Client: Which surface does this nanobody cover on its target, a DUF1659 domain-containing protein from Bacillota?

The target, possibly one domain of the full protein: MSTYTLRRSCRLIDERKNKLDVEYFLIEEFSLKEQCKTYGIKVETRENGKLTDTCSVSDVSVKQDEAIYILEKMADYEVTAVTARDVIEDMAL

The starting nanobody: DVQLVESGGGLVQAGGSLGLSCAASGTRFSPIYMGWYRQAPGKQREMVATSLGDGPPFYADSAKGRFTISRDNAKNTVYLQMNSLKPEDTAVYYCNYVERIEPGVGRIYWGQGTQVTVSS

Consultant: It covers a strand around target Arg11 to Asp14, met by CDR3, and a helix-and-loop patch from Asp76 to Met91, met mostly by CDR1, CDR2 and the framework. Numbering runs sequentially along each chain, without an antibody scheme. All structures and binding effects here are computed, not measured. Each design is compared with the parent, the best design so far.

Client: I only have budget for mutations that improve binding. Does Pro56→Met qualify?

Consultant: Pro56, in the binder's CDR2, has no steady target contact. The mutation doesn't qualify; predicted binding is flat. Methionine finds no lasting partner either, so the starting design remains the parent.

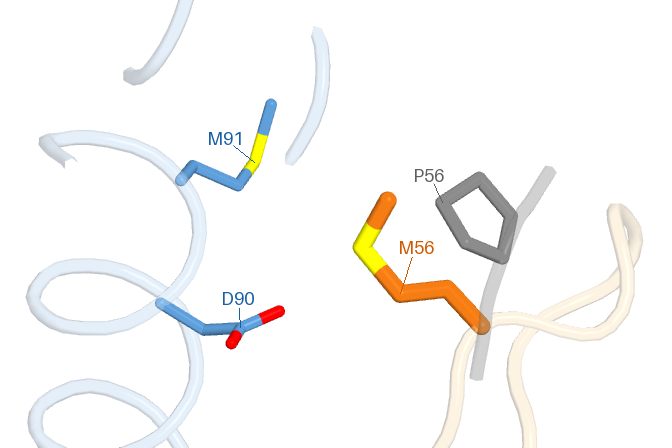
Pro56→Met near target Asp90 and Met91, with the old side chain gray, the new one orange and target residues blue. Here and below, any dashes link polar atoms that lie close in one sampled model; the description keeps to bonds found in a majority of the models.

Client: How do Thr50→Lys, Val105→Leu, Gly106→Ala and Arg107→Glu together change binding?

Consultant: Thr50 in CDR2 grazes target Thr83. In CDR3, Val105 brushes target Arg11, Ile13 and Glu78, Arg107 brushes Ile13, and Gly106 makes backbone hydrogen bonds with Arg11 and Ile13. The set erodes predicted binding. No reliable pose emerges, and the blame can't be assigned among four mutations.

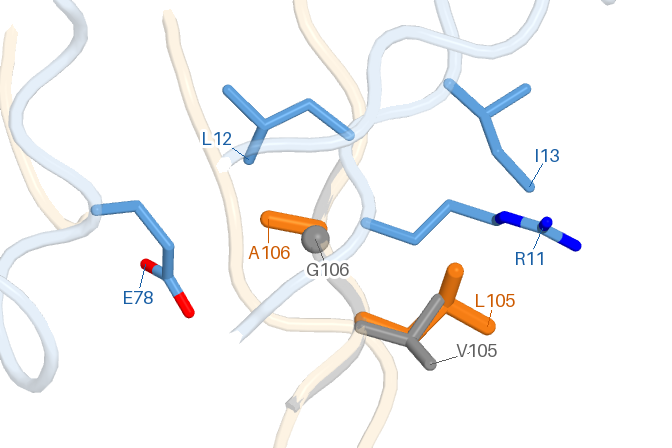
Gly106→Ala and Val105→Leu beside target Arg11, Leu12, Ile13 and Glu78.

Client: Should Leu52→Ile be avoided?

Consultant: Leu52, in CDR2, rests against target Tyr77 and Val79. The swap is predicted to be neutral, so it needn't be avoided, though it isn't kept. Isoleucine loses Val79 but retains Tyr77, which may be enough for a similarly hydrophobic side chain.

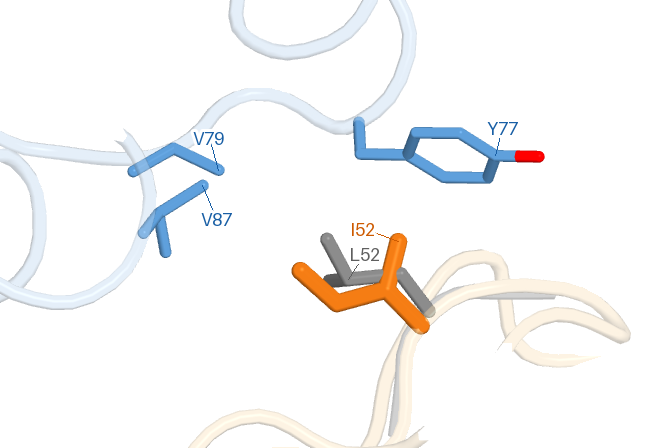
Leu52→Ile with target Tyr77, Val79 and Val87.

Client: Does Gly104→Val earn a place in my budget?

Consultant: Gly104, in CDR3, hydrogen-bonds backbone to backbone with target Arg11. Valine doesn't qualify; predicted binding goes down, and the placement becomes uncertain. Pairing with the strand may need glycine's small size or its freedom to bend.

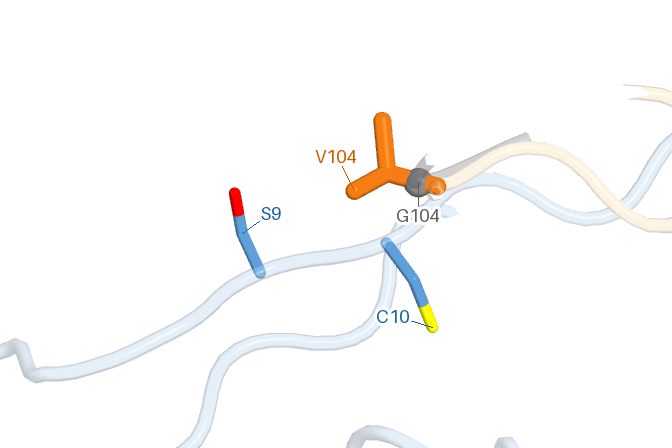
Gly104→Val near target Ser9 and Cys10.

Client: Briefly, what do Gly106→Ser and Ile108→Ser do?

Consultant: Both CDR3 residues bond to the target strand's backbone, and Ile108 also lies against target Leu12 and Asp14. The pair weakens predicted binding and leaves no dependable pose. Losing isoleucine's hydrophobic bulk is a plausible cause, but this design doesn't separate the mutations.

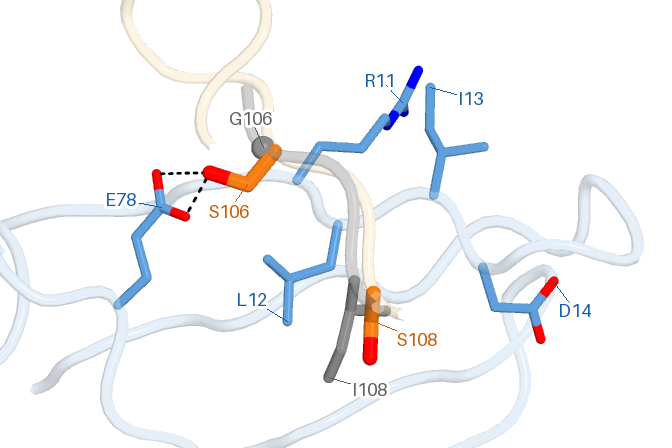
Gly106→Ser and Ile108→Ser with target Arg11 through Asp14 and Glu78.

Client: Should I stay away from Tyr33→Ile with Val105→Glu?

Consultant: Tyr33, in CDR1, only skims target Tyr77 and Thr83, as Val105 skims Arg11, Ile13 and Glu78. Yes, predicted binding drops, and the model can't settle on a complex. The new glutamate might repel target Glu78, though either mutation could be responsible.

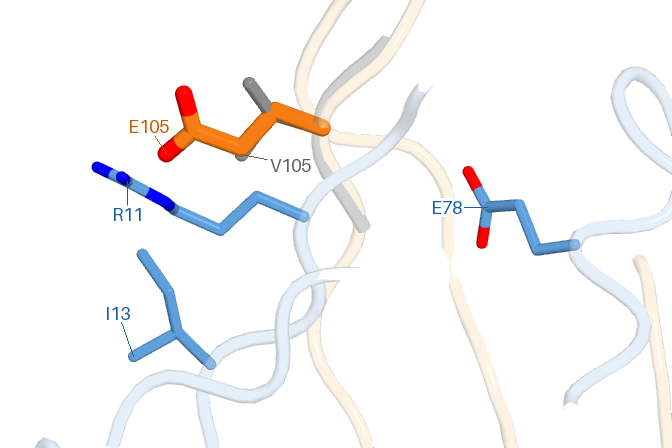
Val105→Glu beside target Arg11, Ile13 and Glu78.

Client: Is Ile108→Val worth paying for?

Consultant: Ile108 covers target Leu12 and Asp14 while its backbone bonds to Ile13. No; computed binding goes down, with no trustworthy pose. Valine is just one carbon smaller, suggesting that this spot needs isoleucine's full reach.

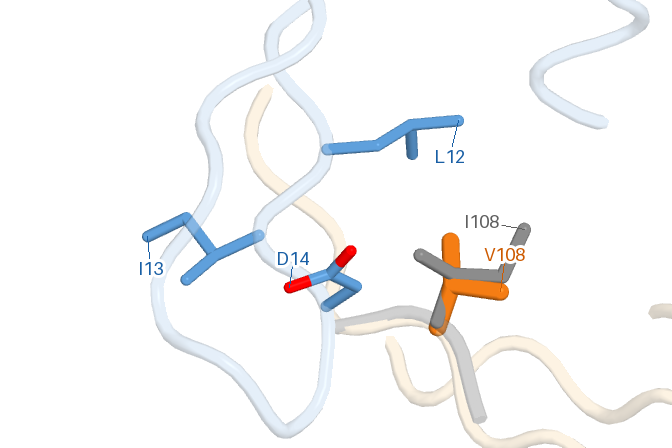
Ile108→Val against target Leu12, Ile13 and Asp14.

Client: How does Gly104→Arg change things?

Consultant: Gly104 supplies a backbone bond to target Arg11. Arginine erodes predicted binding, and the nanobody has no convincing placement. Since a long, charged side chain fares poorly just as valine does, the trouble may be having a side chain here at all.

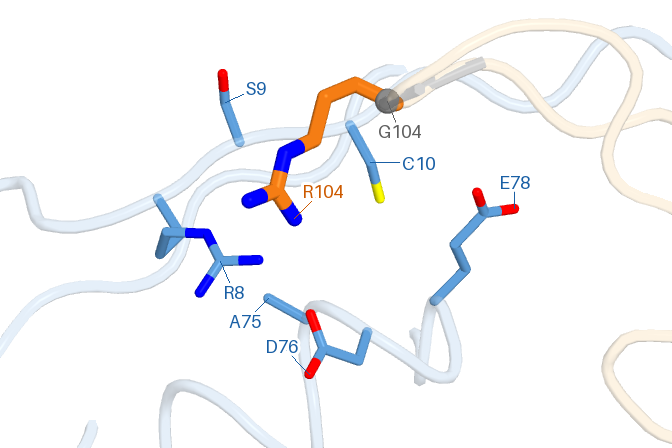
Gly104→Arg near target Arg8, Ser9, Cys10, Ala75, Asp76 and Glu78.

Client: Should Tyr33→Thr be avoided?

Consultant: Tyr33 has only glancing contact with target Tyr77 and Thr83. No, the mutation boosts predicted binding, and this design becomes the parent. Threonine hydrogen-bonds to the backbone of Tyr77, apparently trading an underused ring for a specific polar contact.

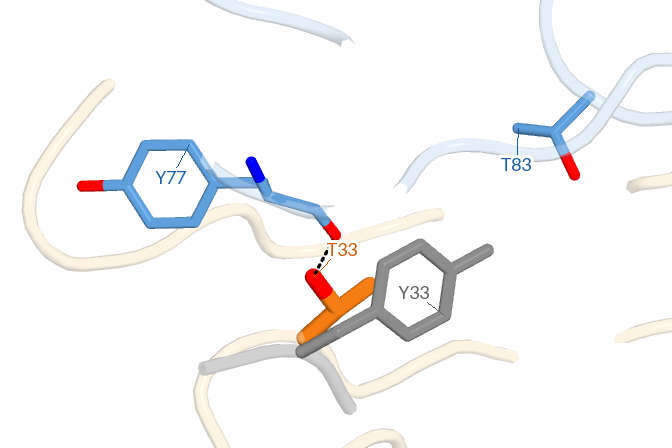
Tyr33→Thr with target Tyr77 and Thr83.

Client: Does Phe58→Tyr qualify as an improvement?

Consultant: Phe58, in CDR2, lies on target Val87, Asp90 and Met91. It doesn't; predicted binding is flat, and the parent stays. Tyrosine covers the same residues, and its hydroxyl gains no hydrogen bond to the target.

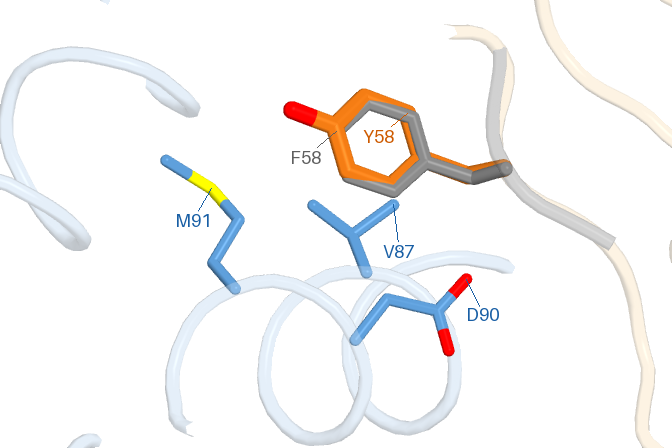
Phe58→Tyr over target Val87, Asp90 and Met91.

Client: What is the effect of Gly104→Gln with Ile108→Lys?

Consultant: Gly104 bonds to target Arg11, and Ile108 bonds to Ile13 while covering Leu12 and Asp14. Predicted binding falls sharply, and no credible pose remains. Both positions are sensitive individually, so crowding at one and a charge beside Leu12 at the other may both contribute.

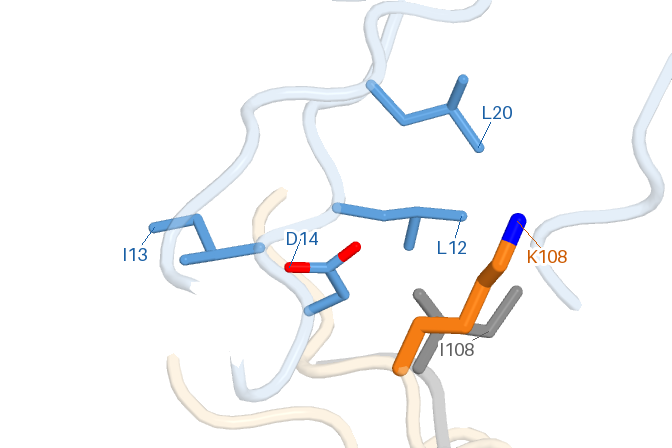
Ile108→Lys with target Leu12, Ile13, Asp14 and Leu20.

Client: Is Thr33→Gln one to avoid?

Consultant: The parent's Thr33 hydrogen-bonds to the backbone of target Tyr77. No, predicted binding rises, making this the new parent. Glutamine bonds to the backbones of both Tyr77 and Glu78, probably thanks to its longer reach and its amide. The gain comes even though binder Lys64 loses its salt bridge with target Asp90.

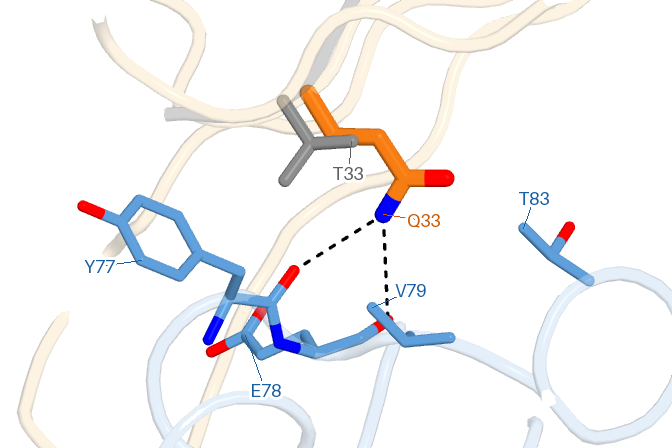
Thr33→Gln with target Tyr77, Glu78, Val79 and Thr83.

Client: On this parent, does Phe58→Tyr make the budget?

Consultant: Phe58 now sits against target Val87 and Asp90. It doesn't; predicted binding goes down. Tyrosine touches the same two residues, so the contacts don't explain the decline.

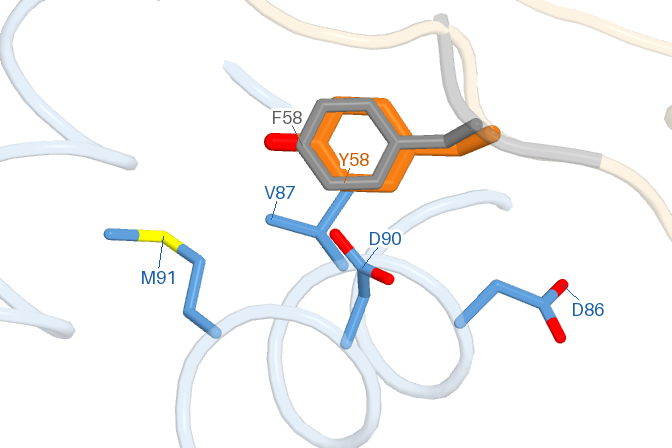
Phe58→Tyr near target Asp86, Val87, Asp90 and Met91.

Client: How do Gly53→Lys and Ile108→Ser affect binding?

Consultant: Gly53, in CDR2, just reaches target Tyr77, while Ile108 holds Leu12, Ile13 and Asp14. They greatly erode predicted binding, and the pose is unresolved. That fits a need for isoleucine at 108, although the lysine could add its own penalty.

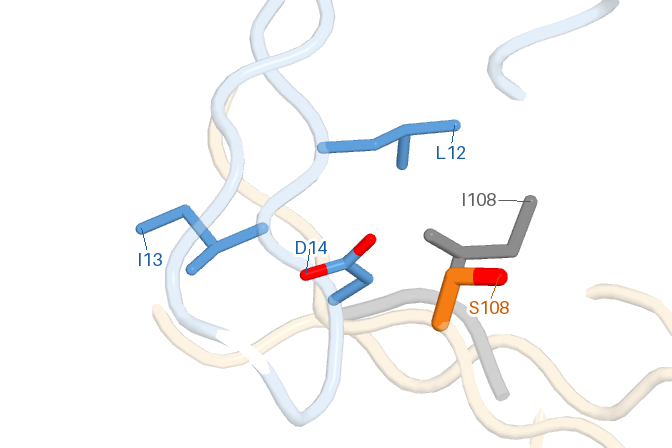
Ile108→Ser beside target Leu12, Ile13 and Asp14.

Client: Should Gly106→Ser alone be avoided?

Consultant: Gly106 makes backbone bonds with target Arg11 and Ile13. On this parent, yes; predicted binding drops. Serine preserves those bonds and adds one to target Glu78. Binder Val98 also gains contact with Leu12, and binder Arg100 a salt bridge with Glu78. However, binder Ile32 loses Tyr77 and binder Thr50 loses Thr83, which may outweigh the gains.

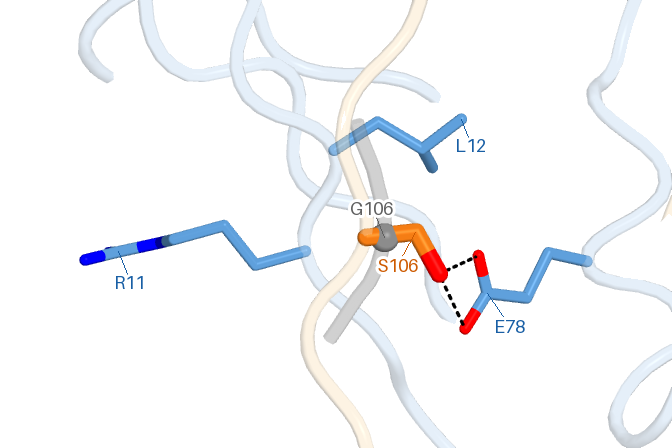
Gly106→Ser with target Arg11, Leu12 and Glu78.

Client: Do Leu52→Gly, Phe58→Leu, Val98→Ile and Arg107→Pro qualify as a set?

Consultant: In this parent Leu52 contacts target Tyr77, Val79 and Val87, and Phe58 contacts Val87 and Asp90. In CDR3, Val98 grazes Leu12 and Glu78, and Arg107 grazes Leu12 and Ile13. They don't qualify; predicted binding goes down. The nanobody adopts a different pose, with Leu58 on target Thr5, Ile98 brushing Leu6 and Phe25, and no steady contact from Gly52 or Pro107. Shrinking two hydrophobic CDR2 residues may release the original site, but no mutation is isolated.

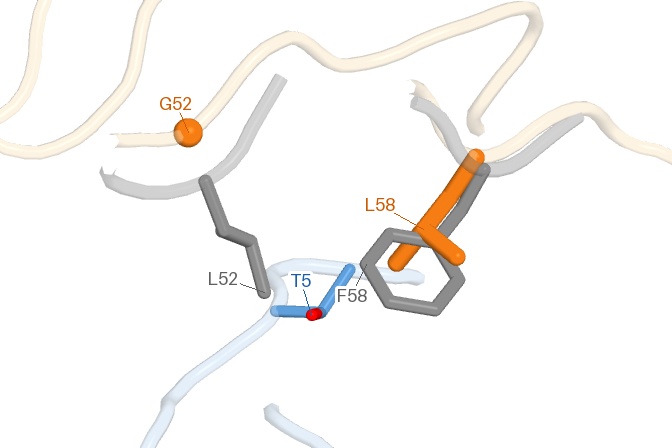
Phe58→Leu and Leu52→Gly with target Thr5, the parent laid onto this design's pose.

Client: What do Phe58→Ile and Gly106→Arg do to binding?

Consultant: Phe58 leans on target Val87 and Asp90, and Gly106 pairs with Arg11 and Ile13. Predicted binding is far weaker, with no reliable pose. Arginine may be too bulky beside the strand, and losing the aromatic ring could compound that.

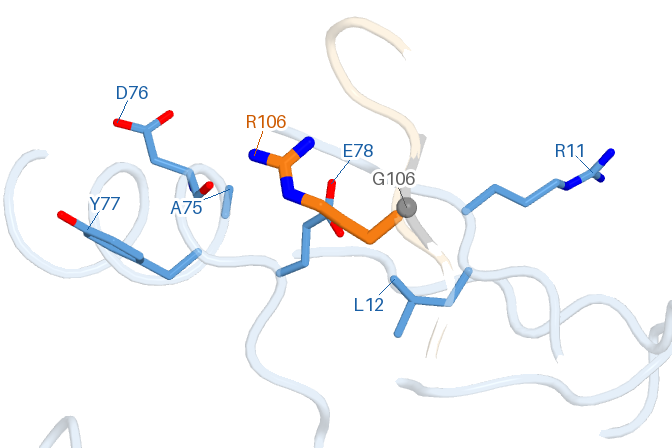
Gly106→Arg, laid onto the parent's pose, with target Arg11, Leu12 and Ala75 through Glu78.

Client: Should I avoid combining Leu52→Ile, Phe58→Tyr, Gly106→Ser and Arg107→Lys?

Consultant: Leu52 touches target Tyr77, Val79 and Val87; Phe58 touches Val87 and Asp90; Gly106 bonds to Arg11 and Ile13; and Arg107 skims Leu12 and Ile13. No, the combination boosts predicted binding, and all four pass into the new parent.

Tyr58 now lies along target Asp86, Val87 and Asp90 and hydrogen-bonds to Asp90. Ser106 keeps the backbone bonds and adds one to Glu78. Ile52 retains Tyr77 and Val79, Lys107 brushes Ile13, and binder Val98 gains Leu12. Meanwhile, framework Tyr37 loses its bond to target Thr83, and framework Met47 loses Thr83 and Asp86. Tyr58 and Ser106 each lower predicted binding alone on the same parent, so the gain probably depends on the combination.

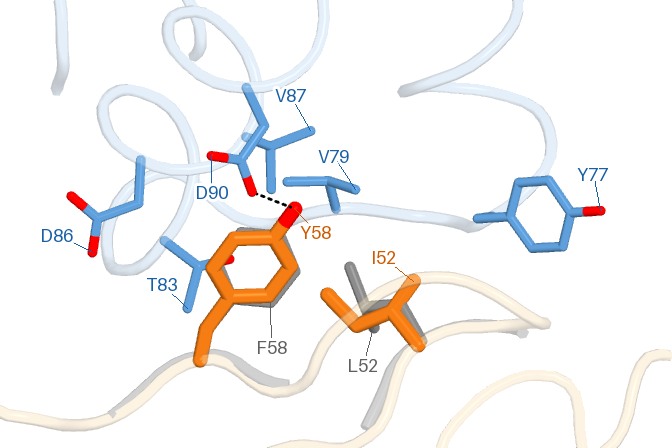
Phe58→Tyr and Leu52→Ile with target Tyr77, Val79, Thr83, Asp86, Val87 and Asp90, the previous parent laid onto this design's pose.

Client: Does Pro56→Met with Lys107→Glu merit the expense?

Consultant: Here Pro56 grazes target Asp90, and Lys107 grazes Ile13. It qualifies; predicted binding goes up, and both mutations are kept. Met56 settles against target Tyr77, while Glu107 still only brushes Ile13. Binder Tyr58 gains Thr83, though Ile32 loses Glu78 and Ile52 loses Val79. Methionine on an aromatic ring is a plausible benefit, but it is neutral in the starting design, and the charge reversal may matter too.

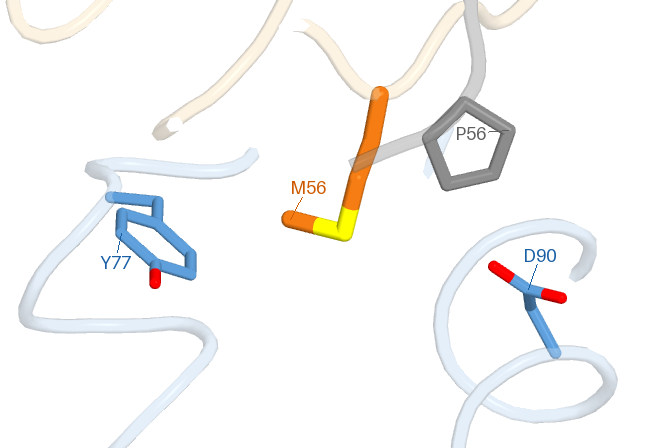
Pro56→Met with target Tyr77 and Asp90.

Client: Which design is best overall?

Consultant: That one, with far better predicted binding than the start and a confidently modelled interface. It carries Tyr33→Gln, Leu52→Ile, Pro56→Met, Phe58→Tyr, Gly106→Ser and Arg107→Glu.

Its sequence: DVQLVESGGGLVQAGGSLGLSCAASGTRFSPIQMGWYRQAPGKQREMVATSIGDGMPYYADSAKGRFTISRDNAKNTVYLQMNSLKPEDTAVYYCNYVERIEPGVSEIYWGQGTQVTVSS

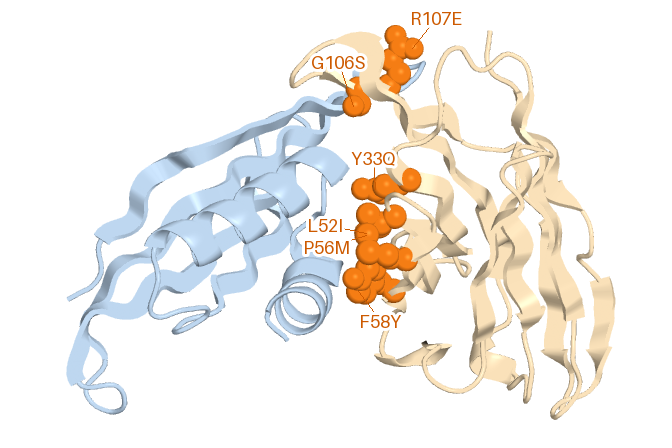
The whole final complex, target pale blue and binder pale orange, with side chains that differ from the start as orange spheres.

Client: So what does this target want from a binder?

Consultant: Along the target strand, the predictions favor backbone pairing with Arg11 and Ile13 through binder positions 104, 106 and 108. That means glycine at 104, glycine or, in the right company, serine at 106, and isoleucine at 108 to cover Leu12 and Asp14.

Around target Tyr77, they favor hydrophobic side chains at binder 32, 52 and 56, plus a hydrogen-bonding residue at 33, where glutamine does best. Binder Arg100 complements these by bonding to the Asp76 backbone and forming a salt bridge with Glu78. On the helix from Thr83 to Asp90, they favor an aromatic ring at 58, with tyrosine appearing in improved designs only alongside other mutations. In the final model, framework Met47 meets target Val82 and Thr83, and framework Lys64 pairs with Asp86.

The predictions argue against adding a side chain at 104, shrinking or charging 108, putting bulk at 106, or stripping down 52 and 58 together, though several of these warnings rest on combined mutations.